A cysteine, set in a loop just ahead of a proline, is the most distinctive residue of this site, which otherwise lies mostly on helices. The target is a sulfurtransferase TusA family protein from Rhodospirillales, possibly one domain of it, and the binder is a nanobody (VHH).

Target sequence: MGDTTVLDVKGLGCPVPILRANRAVKEMIPGDTLEILATDSDAPQDFEIFCDNTGHRYLGCEKQDDVFVIRLEIVT

Starting nanobody: QVQLVESGGGSVQAGGSLRLSCAASGVTDDDYFLGWFRQAPGKQREFVAAIDNKGVLKYYADSVKGRFTITRDNAKNTMYLQMDSLKPEDTAVYYCNALTADNYGNEDGYWGQGTQVTVSS

The predicted pose of the binder on its target:
Amino acid sequence: MGDTTVLDVKGLGCPVPILRANRAVKEMIPGDTLEILATDSDAPQDFEIFCDNTGHRYLGCEKQDDVFVIRLEIVT
Amino acid sequence: QVQLVESGGGSVQAGGSLRLSCAASGVTDDDYFLGWFRQAPGKQREFVAAIDNKGVLKYYADSVKGRFTITRDNAKNTMYLQMDSLKPEDTAVYYCNALTADNYGNEDGYWGQGTQVTVSS
């Protein structure tokens, strides 16, 4: 079971959550999970695009109150 | 030193097209985005589109998806925004922005001077 890193990007809009995620994954290893906390309504789709283009695995999105909790797994 | 120079703004009729250019220099970070933001009179600046430094990751605001296309010419270090099917609500000053580790999440980032786009009905 890999480690989980939490990325808090609540209150931030595109493309800032993606830029920070792109940085965060460089410090992570395959099997790790990145958990993104976002409030931008575009964030779930933006992270699907991120995974499609980087090869990381999109694990899903759930909404807790007004916060999207997005998870992805580092593949490379 | 980061410098951003926009060009390509102008006036067109609704349904028309314009292409904006942003020549970027001085960005040394390998993890950055170039982006377009716009500000209409009396409104807050809003995100339009962004592209990463390799031209792989592209993001658009919902209001422009399917009508605007962002591209990058790495040889010229220049970003382009092709704006098709323009509407009067696209009227704004368009700003080029460089988002790096130093400026993400704040308004003190690297901005161009802005270029006016006016779309008449």

All structures and binding effects here come from computer modelling, not from experiment. Residues are numbered sequentially along each chain, without an antibody numbering scheme. Each step mutates the reference, meaning the best nanobody so far, and is compared with it.

## Step 1: Position 33

Q: The binder's Phe33, in CDR1, rests against the target's Pro15, Ile18 and Leu19. What happens with leucine in place of Phe33?

A: Predicted affinity falls, and the reference stands. The model cannot place the mutant reliably, so its contacts are unknown. Leucine is nonpolar too, but probably cannot cover this hydrophobic patch as a broad, flat ring does.

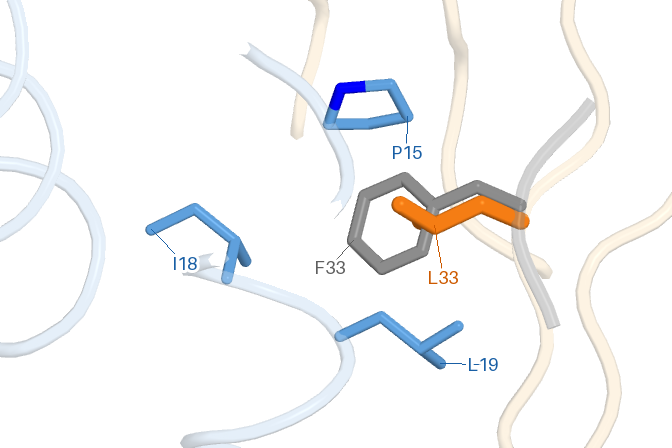
Leucine in place of Phe33 near Pro15, Ile18 and Leu19, with the old side chain gray, the new one orange and target residues blue. Here and below, any dashes link polar atoms that lie close in one sampled model; the text goes by what most predictions agree on, which may be fewer bonds.

## Step 2: Positions 57 and 104

Q: Leu57 in CDR2 meets the target's Phe50 and Asn53, while Tyr104 in CDR3 lies against its Leu19 and Arg20. How does the binder fare with valine in place of Leu57 and tryptophan in place of Tyr104?

A: It scores below the reference and is dropped. No dependable binding arrangement emerges. Valine may be too short or tryptophan too bulky, but the two effects cannot be separated.

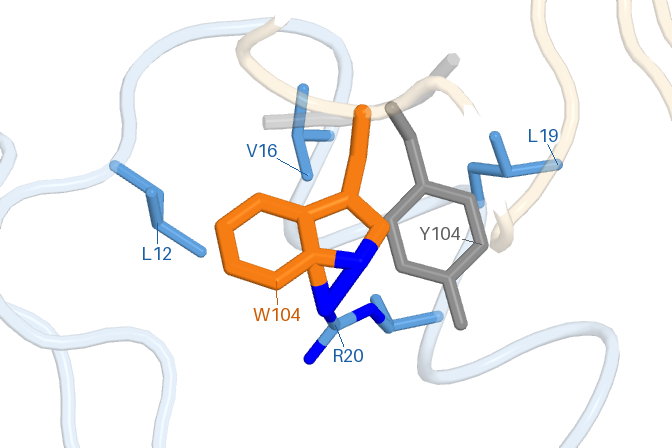
Tryptophan in place of Tyr104, with the target's Leu12, Val16, Leu19 and Arg20.

## Step 3: Positions 29 and 56

Q: Asp29 in CDR1 forms a salt bridge with the target's Arg23, and Val56 in CDR2 leans on its Asn53. What follows from tryptophan in place of Asp29 and serine in place of Val56?

A: The pair lowers predicted affinity, and neither is kept. The modelled complex is too uncertain to read. One mutation removes a charge and the other some nonpolar surface, and either could be responsible.

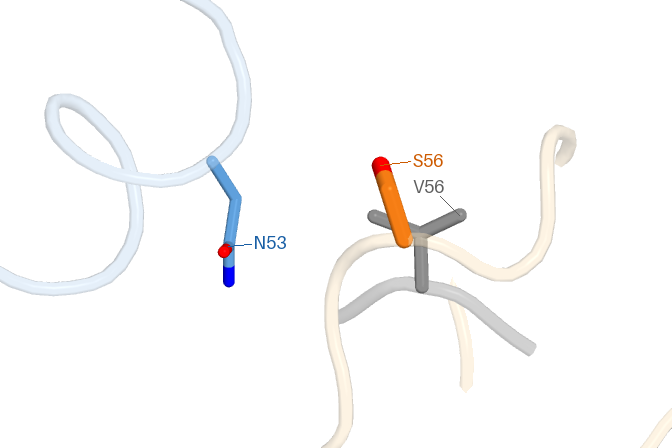
Serine in place of Val56, beside the target's Asn53.

## Step 4: Position 32

Q: Tyr32 in CDR1 only grazes the target's Leu19. What does aspartate in place of Tyr32 do?

A: Predicted affinity holds about level, so tyrosine stays. The aspartate finds no lasting partner. The binder's Ala101 gains contact with the target's Arg20, while its Phe33 loses Pro15 and Ile18 and its Leu99 loses Pro15. Despite that shuffle, side chain 32 itself seems to contribute little.

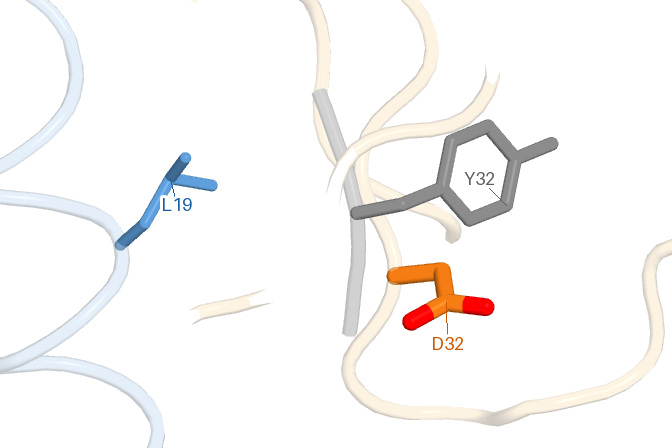
Aspartate in place of Tyr32, near the target's Leu19.

## Step 5: Position 57

Q: Leu57 sits against the target's Phe50 and Asn53. How does phenylalanine in place of Leu57 compare?

A: It scores about even with the reference and is not adopted. The ring reaches the target's Ile18, Asp46, Ile49 and Phe50. Other contacts shift: the binder's Asp30 gains a salt bridge to Lys26, for example, but its Phe47 leaves Cys14, Ala50 leaves Pro15 and Tyr59 leaves Ile18. Gains and losses plausibly cancel.

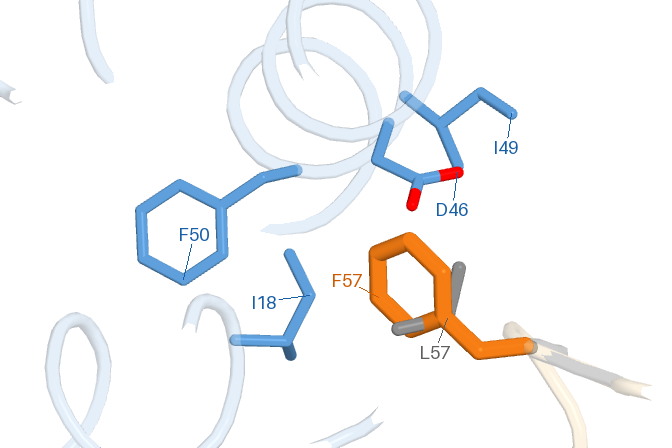
Phenylalanine in place of Leu57, with the old binder laid onto the new pose, among the target's Ile18, Asp46, Ile49 and Phe50.

## Step 6: Position 29

Q: Asp29 pairs with the target's Arg23. What is the effect of glutamate in place of Asp29, the same charge on a longer arm?

A: There is no real change in predicted affinity, and the reference is retained. Glutamate makes no persistent contact with the target. Since the salt bridge goes at no apparent cost, it probably adds little, as is common for ion pairs exposed to water.

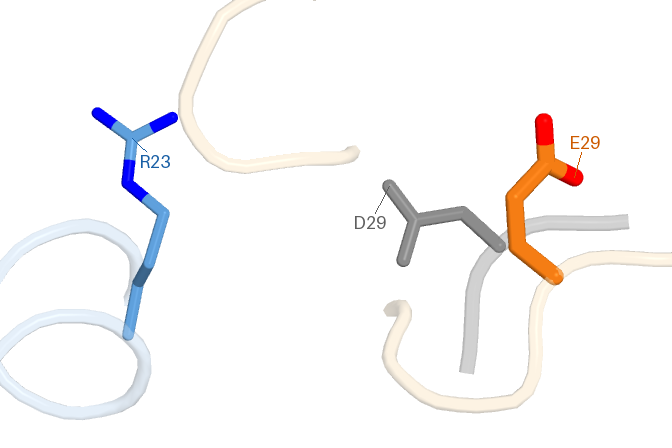
Glutamate in place of Asp29, with the target's Arg23.

## Step 7: Position 33

Q: The binder's Phe33 covers the target's Pro15, Ile18 and Leu19. What about isoleucine in place of Phe33?

A: This mutant scores below the reference and is set aside. Its position on the target is unresolved. Isoleucine and leucine branch differently yet both lose ground, suggesting that the patch needs the ring's size or flatness as well as its hydrophobicity.

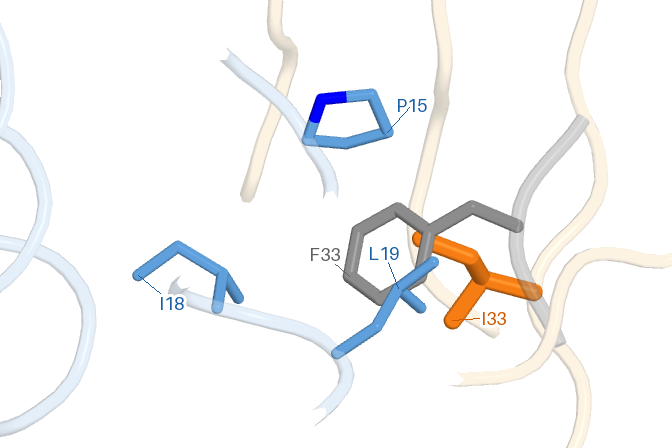
Isoleucine in place of Phe33, facing the target's Pro15, Ile18 and Leu19.

## Step 8: Position 105

Q: Gly105 in CDR3 brushes the target's Val16 and Arg20. What comes of serine in place of Gly105?

A: Predicted affinity rises, and the serine becomes part of the reference. It makes only glancing contact with Val16, so the contacts do not explain the gain. Serine allows fewer backbone conformations than glycine and may steady the loop.

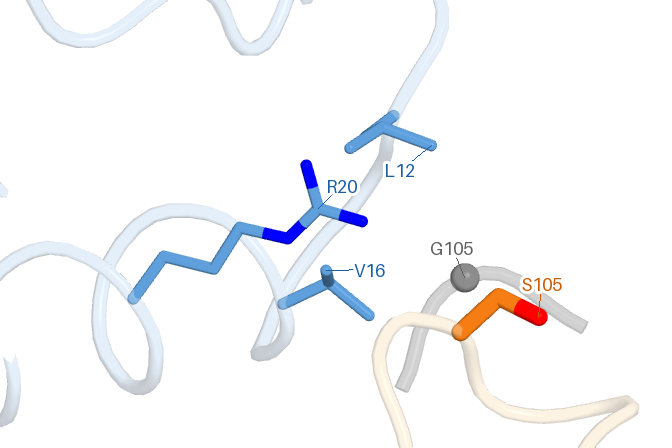
Serine in place of Gly105, near the target's Leu12, Val16 and Arg20.

## Step 9: Position 59

Q: Tyr59 in CDR2 lies against the target's Cys14, Ile18, Asp46 and Ile49. How does histidine in place of Tyr59 perform?

A: It scores far below the reference and is discarded. The model offers no trustworthy placement. Tyrosine bridges the cysteine loop and the helical surface, and a smaller, more polar ring probably cannot span that largely nonpolar stretch.

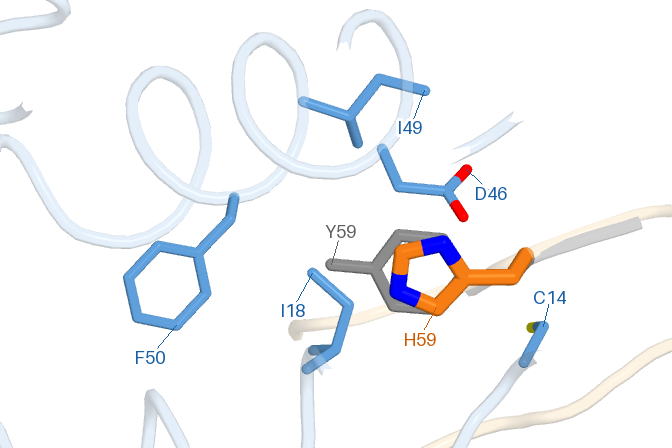
Histidine in place of Tyr59, with the target's Cys14, Ile18, Asp46, Ile49 and Phe50.

## Step 10: Position 59

Q: With the binder's Tyr59 still touching the target's Cys14, Ile18, Asp46 and Ile49, what does glutamate in place of Tyr59 bring?

A: Predicted affinity falls, so tyrosine remains. Glutamate touches the target's Pro15 and Ile18 but brings its negative charge close to Asp46. The binder also gains a salt bridge from Asp31 to Arg23 and a contact from Leu57 to Asn22. Repulsion may contribute, but histidine fares worse without a negative charge, so the lost tyrosine ring is the likelier common cause.

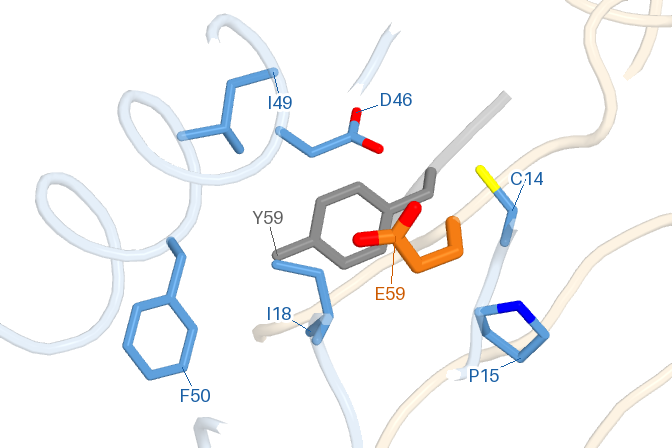
Glutamate in place of Tyr59, with the target's Cys14, Pro15, Ile18, Asp46, Ile49 and Phe50.

## Step 11: Positions 56 and 104

Q: Val56 touches the target's Asn53. Tyr104 now rests on the target's Arg20, makes a backbone hydrogen bond with it, and hydrogen-bonds to Arg23. What results from isoleucine in place of Val56 and arginine in place of Tyr104?

A: The double mutant scores above the reference and replaces it. Isoleucine keeps the Asn53 contact, perhaps more snugly, while arginine has no stable hold on the target. The contacts leave the gain unexplained, and neither mutation can be credited alone, though the tyrosine's bonds appear dispensable.

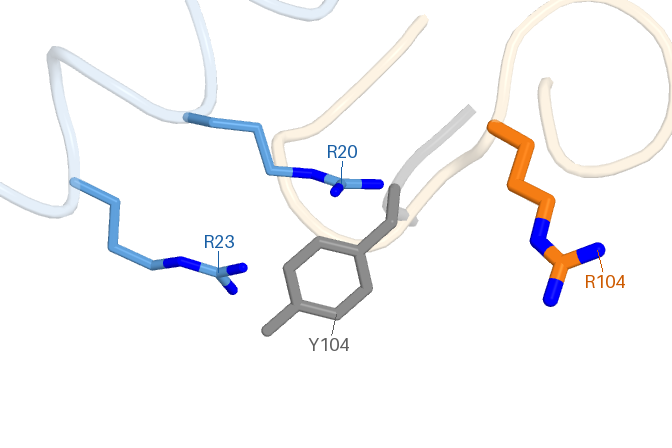
Arginine in place of Tyr104, with the target's Arg20 and Arg23.

## Step 12: Position 32

Q: The binder's Tyr32 still just skims the target's Leu19. Does valine in place of Tyr32 change anything?

A: The mutant scores roughly level with the reference and is not carried forward. Valine has no consistent target contact. The binder's Ala101 picks up Arg20 and its Asn106 hydrogen-bonds to the Cys14 backbone, while its Phe33 loses Pro15. With aromatic, acidic and small nonpolar residues all doing similarly, this position looks peripheral.

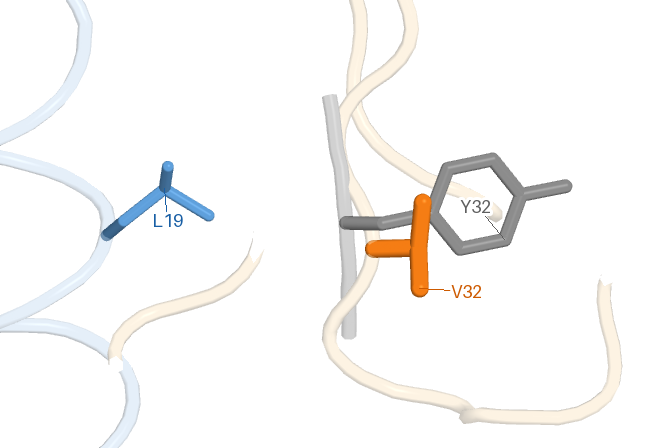
Valine in place of Tyr32, near the target's Leu19.

## Step 13: Position 99

Q: Leu99 in CDR3 contacts the target's Pro15. What happens with tyrosine in place of Leu99?

A: Up goes predicted affinity, and this design becomes the reference. Tyrosine covers both Pro15 and Val16, and the binder's Asn106 settles against the target's Gly13, hydrogen-bonding to its backbone. The binder's Ala101 gives up Leu19 and Arg20, and its Asp102 loses a salt bridge to Arg23. Aromatic rings stack well on proline, and the closer fit around the cysteine loop probably outweighs those losses.

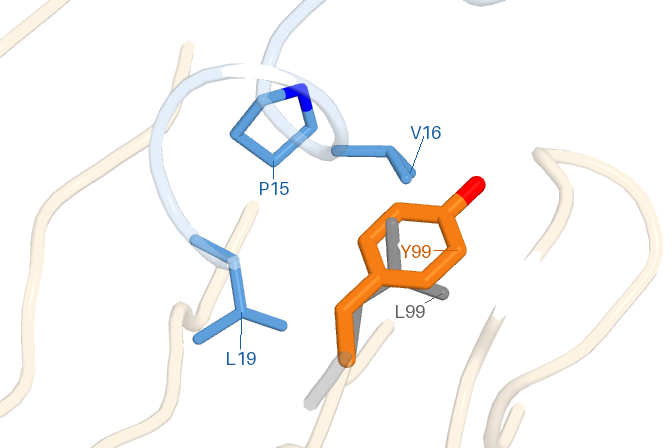
Tyrosine in place of Leu99, with the target's Pro15, Val16 and Leu19.

## Step 14: Positions 30 and 59

Q: Asp30 in CDR1 scarcely reaches the target's Lys26. Tyr59 touches its Cys14, Ile18, Asp46 and Ile49, and now hydrogen-bonds to the Asp46 backbone. What follows from glutamate in place of Asp30 and asparagine in place of Tyr59?

A: Predicted affinity falls steeply, and both mutations are dropped. The complex cannot be modelled with any certainty. Steps 9 and 10 make the missing tyrosine the main suspect, although the glutamate is not tested alone.

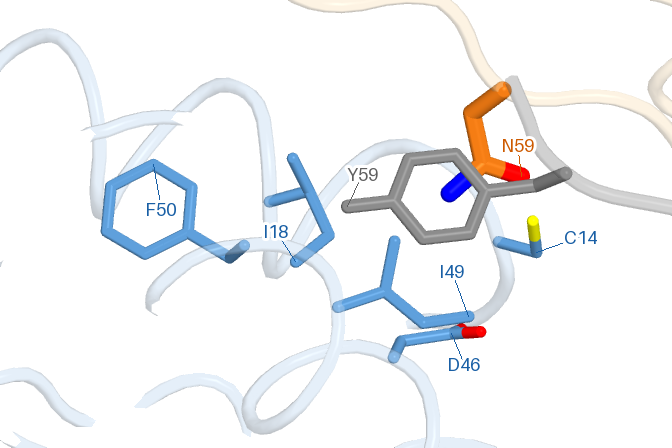
Asparagine in place of Tyr59, with the target's Cys14, Ile18, Asp46, Ile49 and Phe50.

## Step 15: Position 100

Q: Thr100 in CDR3 has only marginal contact with the target's Leu19. What is the result of glutamate in place of Thr100?

A: The design scores far below the reference, which keeps its threonine. Glutamate is just as marginal against Leu19, and the binder's framework Phe37 gains contact with Pro15. These contacts do not account for the drop. A charge beside the nonpolar patch may be costly, or threonine may help shape CDR3.

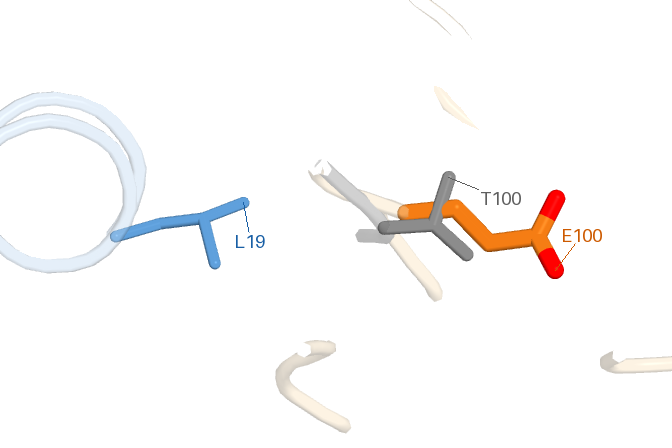
Glutamate in place of Thr100, near the target's Leu19.

## Step 16: Position 103

Q: Asn103 in CDR3 lightly touches the target's Val16. How does threonine in place of Asn103 do?

A: Predicted affinity rises, and threonine joins the reference. It now sits firmly against Val16. Its methyl group likely suits that nonpolar side chain better than asparagine's polar amide does.

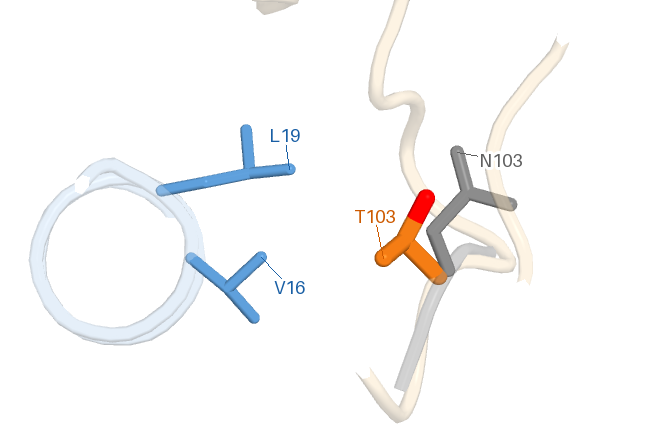
Threonine in place of Asn103, with the target's Val16 and Leu19.

## Step 17: Position 33

Q: CDR3 has changed since step 7, while Phe33 again lies on the target's Pro15, Ile18 and Leu19. What does isoleucine in place of Phe33 do in this setting?

A: Predicted affinity falls sharply, and phenylalanine is retained. Isoleucine reaches Pro15 and Leu19 but misses Ile18. The binder's Thr103 gains Leu19, while its Tyr59 loses the hydrogen bond to the Asp46 backbone. The smaller side chain apparently underfills the patch, which may unsettle neighboring contacts.

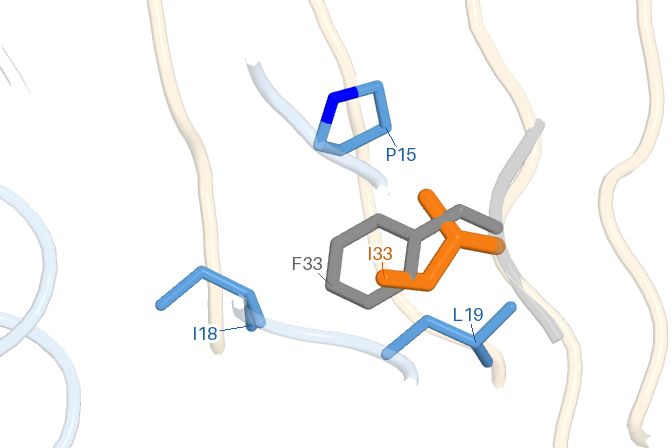
Isoleucine in place of Phe33, against the target's Pro15, Ile18 and Leu19.

## Step 18: Position 58

Q: Lys58 in CDR2 is only just within reach of the target's Ile49. What about arginine in place of Lys58?

A: Predicted affinity is essentially unchanged, so lysine stays. Arginine is equally remote from Ile49, and the binder's Ile56 loses contact with Asn53. One long cation probably serves as well as another at this edge.

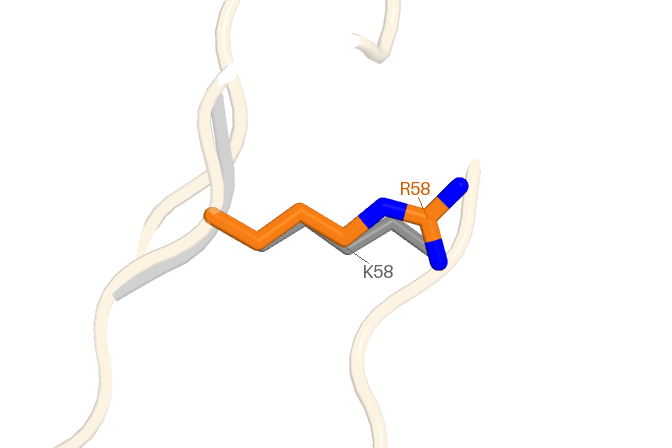
Arginine in place of Lys58, with no target residue close enough to be drawn.

## The final design

The best design is the reference from step 16, which scores far above the starting nanobody and has a confidently predicted interface. It carries isoleucine in place of Val56, tyrosine in place of Leu99, threonine in place of Asn103, arginine in place of Tyr104 and serine in place of Gly105.

Final sequence: QVQLVESGGGSVQAGGSLRLSCAASGVTDDDYFLGWFRQAPGKQREFVAAIDNKGILKYYADSVKGRFTITRDNAKNTMYLQMDSLKPEDTAVYYCNAYTADTRSNEDGYWGQGTQVTVSS

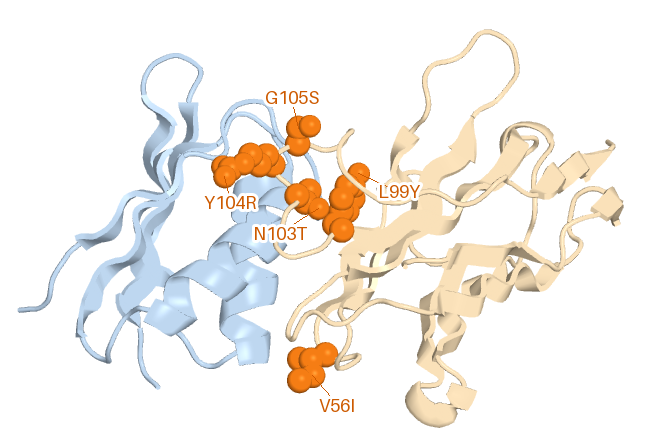
The whole final complex, with the target pale blue, the binder pale orange and the side chains that differ from the start as orange spheres.

## What the target wants

The predictions favor three aromatic side chains around the target's cysteine and proline. The binder's Phe33 covers Pro15, Ile18 and Leu19. Its Tyr59 spans Cys14, Ile18, Asp46 and Ile49 and hydrogen-bonds to the Asp46 backbone, and its Tyr99 lies over Pro15 and Val16.

Around that core, the model prefers threonine at binder position 103, against Val16, and serine over glycine at 105. Leucine or phenylalanine serves at 57, beside the target's Phe50, while Ile56 and Arg104 are supported only as a pair. The binder's Phe47, Ala50 and Asn106 also meet the cysteine loop, but are never varied.

The predictions argue against smaller aliphatic residues at binder position 33, smaller polar or acidic ones at 59, and glutamate at 100. Positions 29, 32 and 58 tolerate the single mutations tried, and salt bridges to the target's Arg23 appear to matter less than close coverage of its nonpolar patch.